# A nanobody against an ACT domain-containing protein

The target is an ACT domain-containing protein from a Nitrospiraceae bacterium: MVVASGYIEVNGRHNVGKILNELKIRSIGIDDISEDRIMFLMERENIDVIKSEIGLLKSIGDVRNVHLTYYSNEER

The starting nanobody, numbered sequentially rather than by an antibody scheme: QVQLVESGGGLVQPGRSLRLSCAASGYDISLLRAAWYRQAPGKQRELVASIHAFGRTNYADSVKGRFTISRDNGKNTVYLQMNSLKPEDTAVYYCNVARGAYWGQGTQVTVSS

All structures and effects on binding here are computed, so they are plausible estimates rather than measurements.

## The loops along the target's strand

The first trial puts lysine in place of the binder's Arg33 and threonine in place of Ala101, and is predicted to be very damaging. Arg33 had a backbone hydrogen bond with target Ile30 and lay against target Asp31, while Ala101 touched target Ile33. The variant has no reliable pose to show which swap matters.

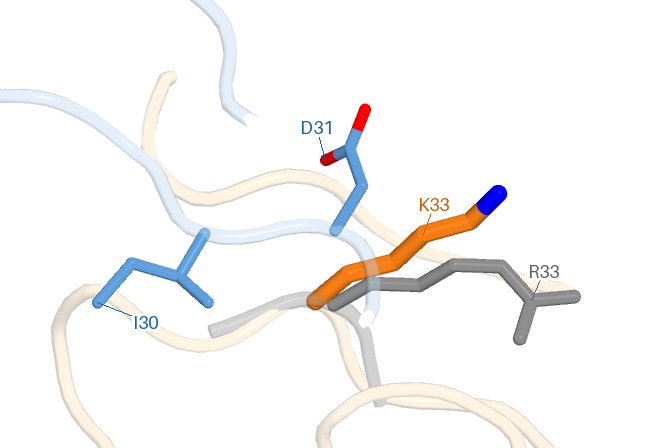
Lysine in place of Arg33 near target Ile30 and Asp31, with the old side chain gray, the new orange and the target's residues blue. Only one of the repeated predictions is pictured each time, with dashes for its possible hydrogen bonds; some don't hold up in repeat predictions, and the text doesn't count them.

Phenylalanine in place of Leu32, with aspartate in place of Asn58, is predicted to strengthen binding. The ring, like leucine, rests on target Ile30 and may cover more hydrophobic surface. Position 58 makes no lasting contact either way, while binder Tyr27 gains a hydrogen bond to target Asn21. This variant becomes the current lead.

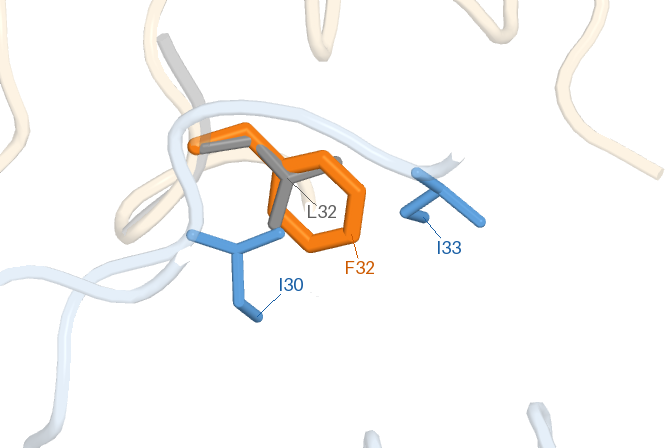
Phenylalanine in place of Leu32, beside target Ile30 and Ile33.

With phenylalanine in place of Leu31 and lysine in place of Arg99, predicted binding is reduced. Both positions keep their contacts, and binder Tyr102 even settles against target Ile33, so the contacts leave the decline unexplained.

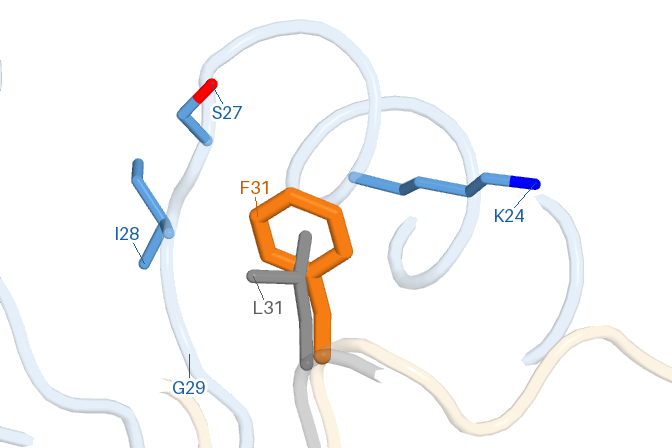
Phenylalanine in place of Leu31, near target Lys24 and Ser27.

## The helix and the flanking strands

Lysine in place of Tyr27, valine in place of Leu31 and aspartate in place of Arg56 are together predicted to be very harmful. The hydrogen bond to target Asn21 disappears, and valine trades target Ser27 for closer contact with Ile30. Arg56 had touched target Val3 and formed a salt bridge with Glu43, a partner that aspartate would probably repel.

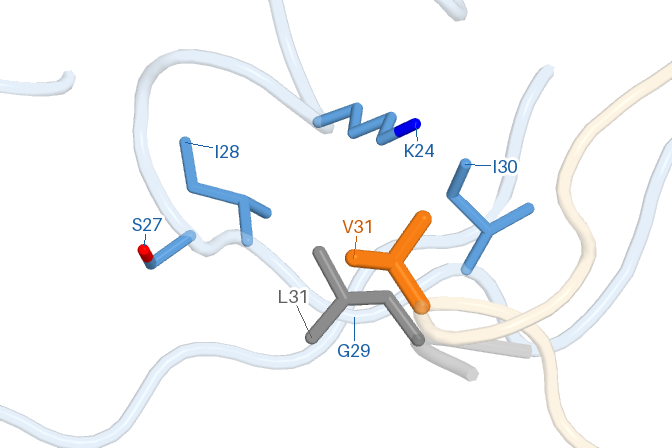
Valine in place of Leu31, near target Lys24, Ser27 and Ile30.

The next trial, with tyrosine in place of Phe32, serine in place of Ala53 and serine in place of Gly100, is predicted to weaken binding. Tyr32 still meets target Ile30, position 53 still grazes target Gly29, and Ser100 adds a hydrogen bond to target Asp32. Losses elsewhere may outweigh that gain, as contacts with the target's Asn21, Lys24 and Met42 slip.

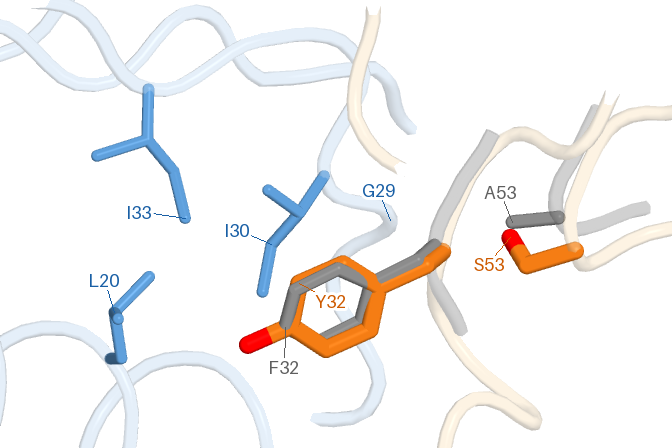
Tyrosine in place of Phe32 and serine in place of Ala53, near target Leu20, Gly29 and Ile30.

Predicted binding is sharply reduced by leucine in place of both Gly100 and Tyr102. Neither leucine stays on the target, and the backbone hydrogen bond from position 100 to target Asp32 is gone. Binder Asp28 also loses its salt bridge with target Lys24, suggesting that the whole nanobody shifts.

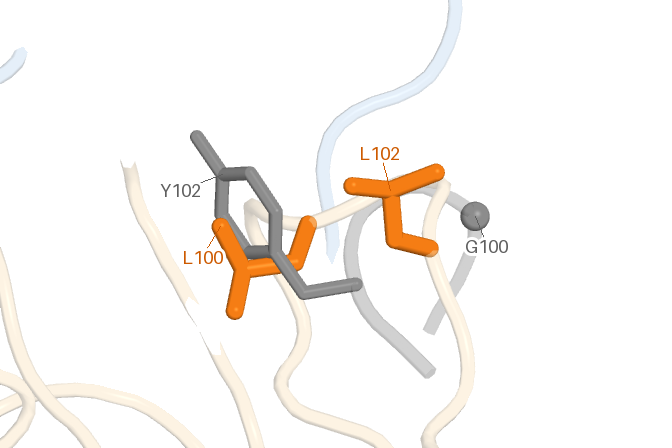
Leucine in place of Gly100 and Tyr102, with the old binder laid onto the new pose and no target residue close enough to draw.

## The aromatic side chains of the loops

Leucine in place of Phe32, methionine in place of Phe54 and arginine in place of Tyr102 are predicted to weaken binding greatly. The model cannot place this variant with confidence. It gives up rings that lay on target Ile30 and along target Leu41, Met42 and Glu43, though no single swap can be blamed.

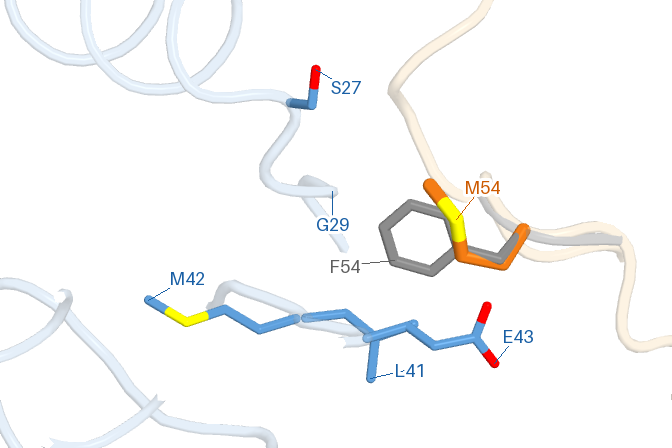
Methionine in place of Phe54, laid onto the earlier pose near target Leu41, Met42 and Glu43.

Histidine in place of Tyr27, with asparagine in place of Phe32, is predicted to be highly damaging. No dependable pose emerges. Tyr27 had bonded to target Asn21, and polar asparagine is presumably a poor partner for target Ile30.

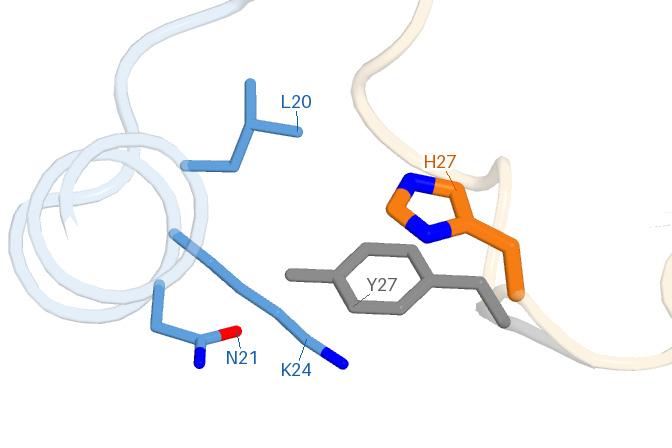
Histidine in place of Tyr27, laid onto the earlier pose near target Leu20, Asn21 and Lys24.

Valine in place of Tyr27, leucine in place of Phe54 and threonine in place of Gly100 are predicted to be advantageous. Leu54 keeps target Leu41 and Met42 and exchanges Glu43 for the nonpolar Val3. Thr100 retains the backbone hydrogen bond to target Asp32, adds another and nestles against that residue. Elsewhere, Phe32 reaches target Leu20, Ala53 closes on target Gly29, and Arg99 forms a salt bridge with target Asp31. These gains apparently outweigh the hydrogen bonds lost between position 27 and target Asn21 and between His52 and target Asp31. All three swaps carry forward into the current lead.

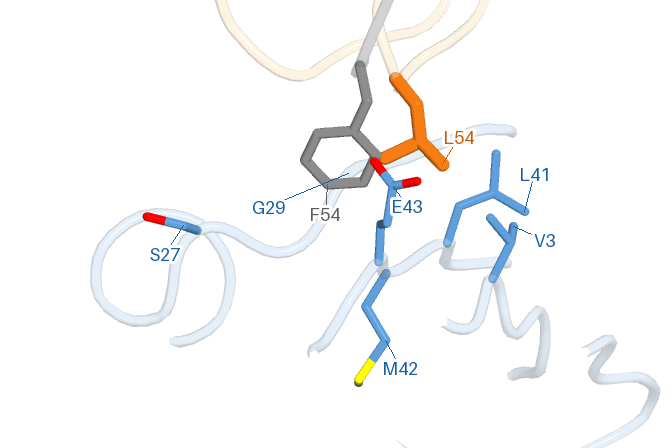
Leucine in place of Phe54, near target Val3, Leu41, Met42 and Glu43.

## Charged residues beside the hydrophobic patches

Serine in place of both Asp28 and Phe32 is predicted to be very harmful. Ser28 touches target Lys24 but cannot form the salt bridge. Ser32 only brushes target Ile30, where the ring had spanned Leu20, Ile30 and Ile33, so a charge pair and a hydrophobic contact go together.

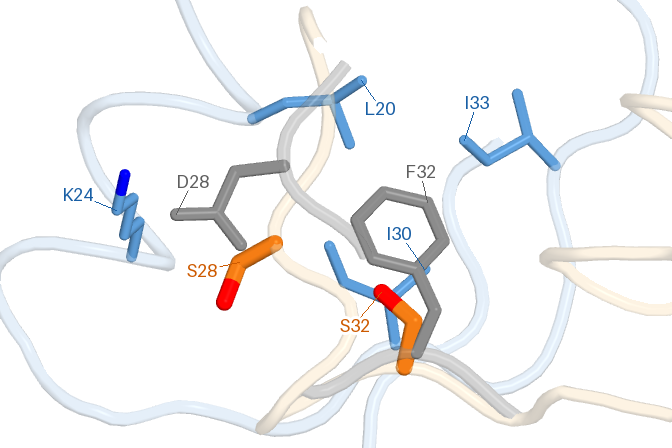
Serine in place of Phe32 and Asp28, near target Leu20, Lys24, Ile30 and Ile33.

With isoleucine in place of Leu54 and aspartate in place of Thr100, predicted binding is much reduced. Isoleucine misses target Met42. Asp100 keeps the backbone bond but brings a negative charge beside target Asp32, a likely repulsion. The Arg99 salt bridge and contacts with target Ser27 and Leu20 also vanish.

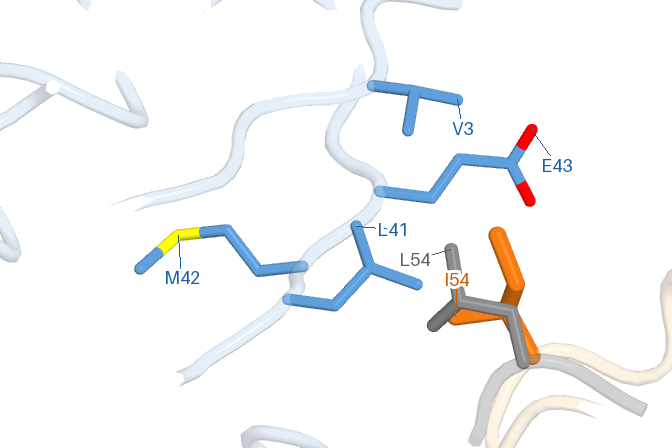
Isoleucine in place of Leu54, near target Val3, Leu41 and Met42.

Leucine in place of Arg56 and glutamate in place of Tyr102 are predicted to weaken binding severely, leaving no trustworthy pose. In the current lead Arg56 only skims target Arg76, whereas Tyr102 lies against target Ile33, a nonpolar neighbour unlikely to suit a carboxylate.

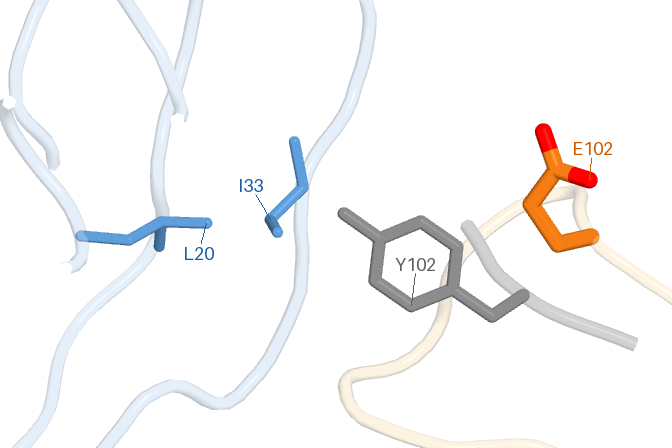
Glutamate in place of Tyr102, laid onto the earlier pose near target Leu20 and Ile33.

## The surface around the target's Ile30 and Asp32

A trial with alanine in place of Phe32 and valine in place of Ala53 is predicted to be strongly damaging. Alanine hardly reaches target Ile30 and leaves Leu20 and Ile33 behind. Val53 keeps target Gly29 but loses Ile30, perhaps because its branches fit less well. The salt bridge to target Lys24 and the contact with Met42 also fail.

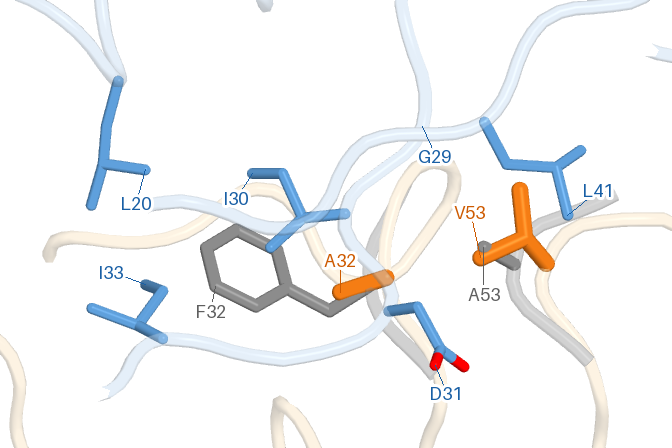
Valine in place of Ala53 and alanine in place of Phe32, near target Leu20, Gly29, Ile30 and Ile33.

Phenylalanine in place of both Leu31 and Arg99 is predicted to be very harmful. Position 31 keeps its contacts. Phe99 preserves the backbone bond to target Asp31 but cannot make the salt bridge, and binder Arg33 also loses its side contact with that aspartate. An aromatic ring probably suits this acidic stretch poorly.

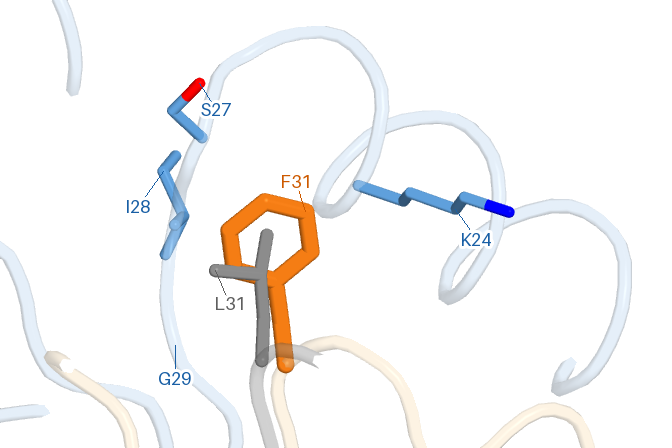
Phenylalanine in place of Leu31, beside target Lys24 and Ser27.

Predicted binding is greatly reduced with tryptophan in place of Phe32 and arginine in place of Leu54. No convincing pose is found. Tryptophan may be too large for the space among target Leu20, Ile30 and Ile33, and arginine brings charge to the greasy patch of target Val3, Leu41 and Met42.

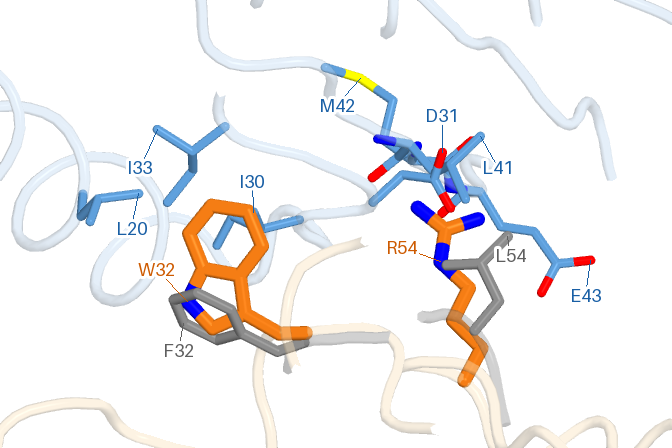
Tryptophan in place of Phe32 and arginine in place of Leu54, laid onto the earlier pose near target Ile30, Leu41 and Met42.

Tyrosine in place of Phe32, valine in place of Arg33 and alanine in place of Tyr102 are predicted to be highly damaging. The pose is too uncertain to interpret, but the replaced residues had together covered the target's Leu20, Ile30, Asp31 and Ile33.

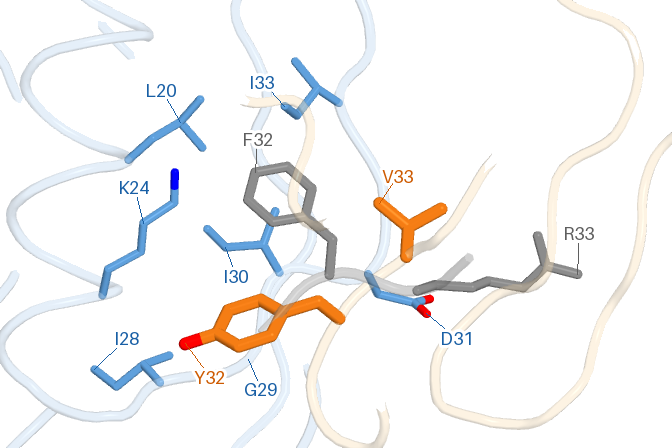
Tyrosine in place of Phe32 and valine in place of Arg33, near target Leu20, Ile30, Asp31 and Ile33.

Tyrosine in place of Phe32, paired with serine in place of Thr100, is predicted to be harmful. Tyr32 holds target Ile30 but not Leu20 or Ile33, possibly because its hydroxyl fits badly there. Serine keeps the hydrogen bonds to target Asp32 but, lacking threonine's methyl group, loses the snug fit.

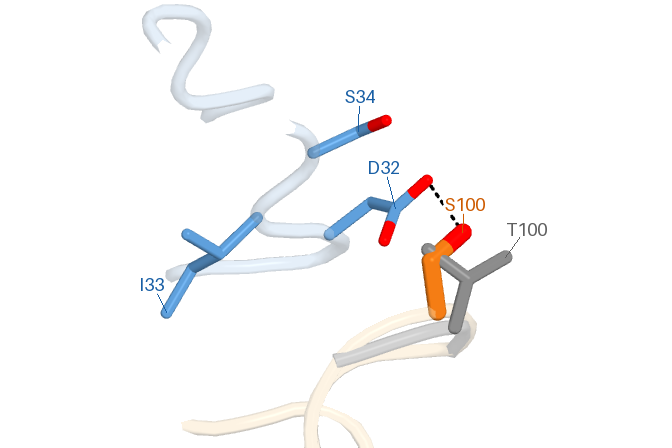
Serine in place of Thr100, near target Asp32 and Ile33.

When tyrosine in place of Phe32 comes with asparagine in place of Thr100, predicted binding is far weaker. Tyr32 again meets only target Ile30, while Asn100 preserves threonine's contacts with target Asp32. Binder Leu31 loses target Ser27, and Leu54 slides from target Met42 to Glu43. Only position 100 differs from the preceding trial, so asparagine seems less suitable than serine, perhaps because it displaces the binder.

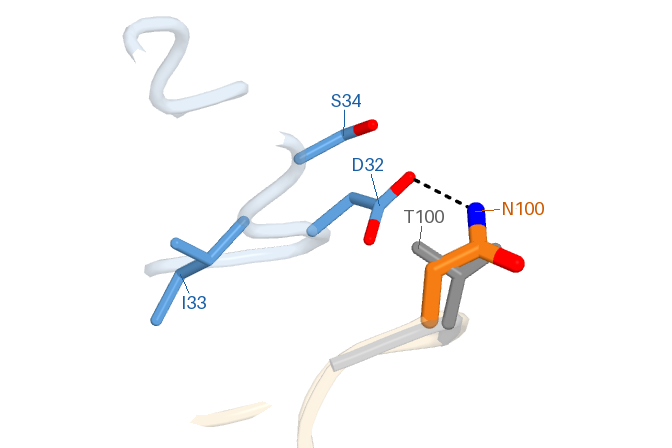
Asparagine in place of Thr100, near target Asp32 and Ile33.

## What the target wants from a binder

The best design overall carries Val27, Phe32, Leu54, Asp58 and Thr100. Its predicted binding is much improved over the start, with moderate confidence in the modelled interface.

Its sequence is: QVQLVESGGGLVQPGRSLRLSCAASGVDISLFRAAWYRQAPGKQRELVASIHALGRTDYADSVKGRFTISRDNGKNTVYLQMNSLKPEDTAVYYCNVARTAYWGQGTQVTVSS

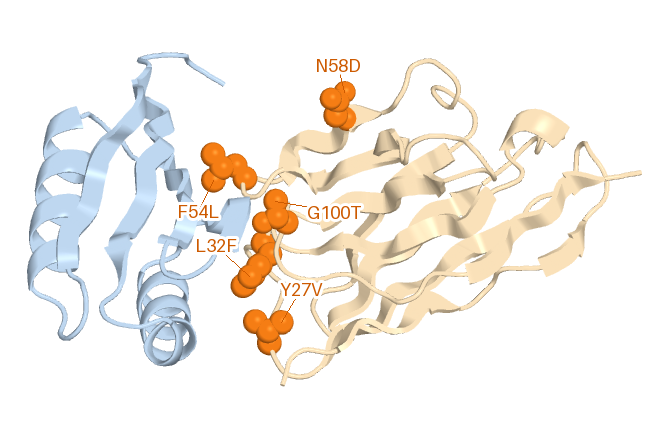
The final complex, with the target pale blue, the binder pale orange and the side chains that differ from the start as orange spheres.

The predictions favor a binder that follows the target's strand, with backbone hydrogen bonds from Leu31 and Arg33 to target Ile30 and from Arg99 to target Asp31. Hydrophobic side chains flank these bonds: phenylalanine at 32 for target Leu20, Ile30 and Ile33, leucine at 54 for target Val3, Leu41 and Met42, and Ala101 and Tyr102 for target Ile33. Small Ala53 fits over target Gly29.

The favored polar partners are aspartate at 28 for target Lys24, arginine at 99 for target Asp31, and a compact hydroxyl side chain, preferably threonine, at 100 for target Asp32. Although every trial combines swaps, the pattern argues against small, polar or oversized residues at 32, charge at 54 or 102, and acidic or larger side chains at 100.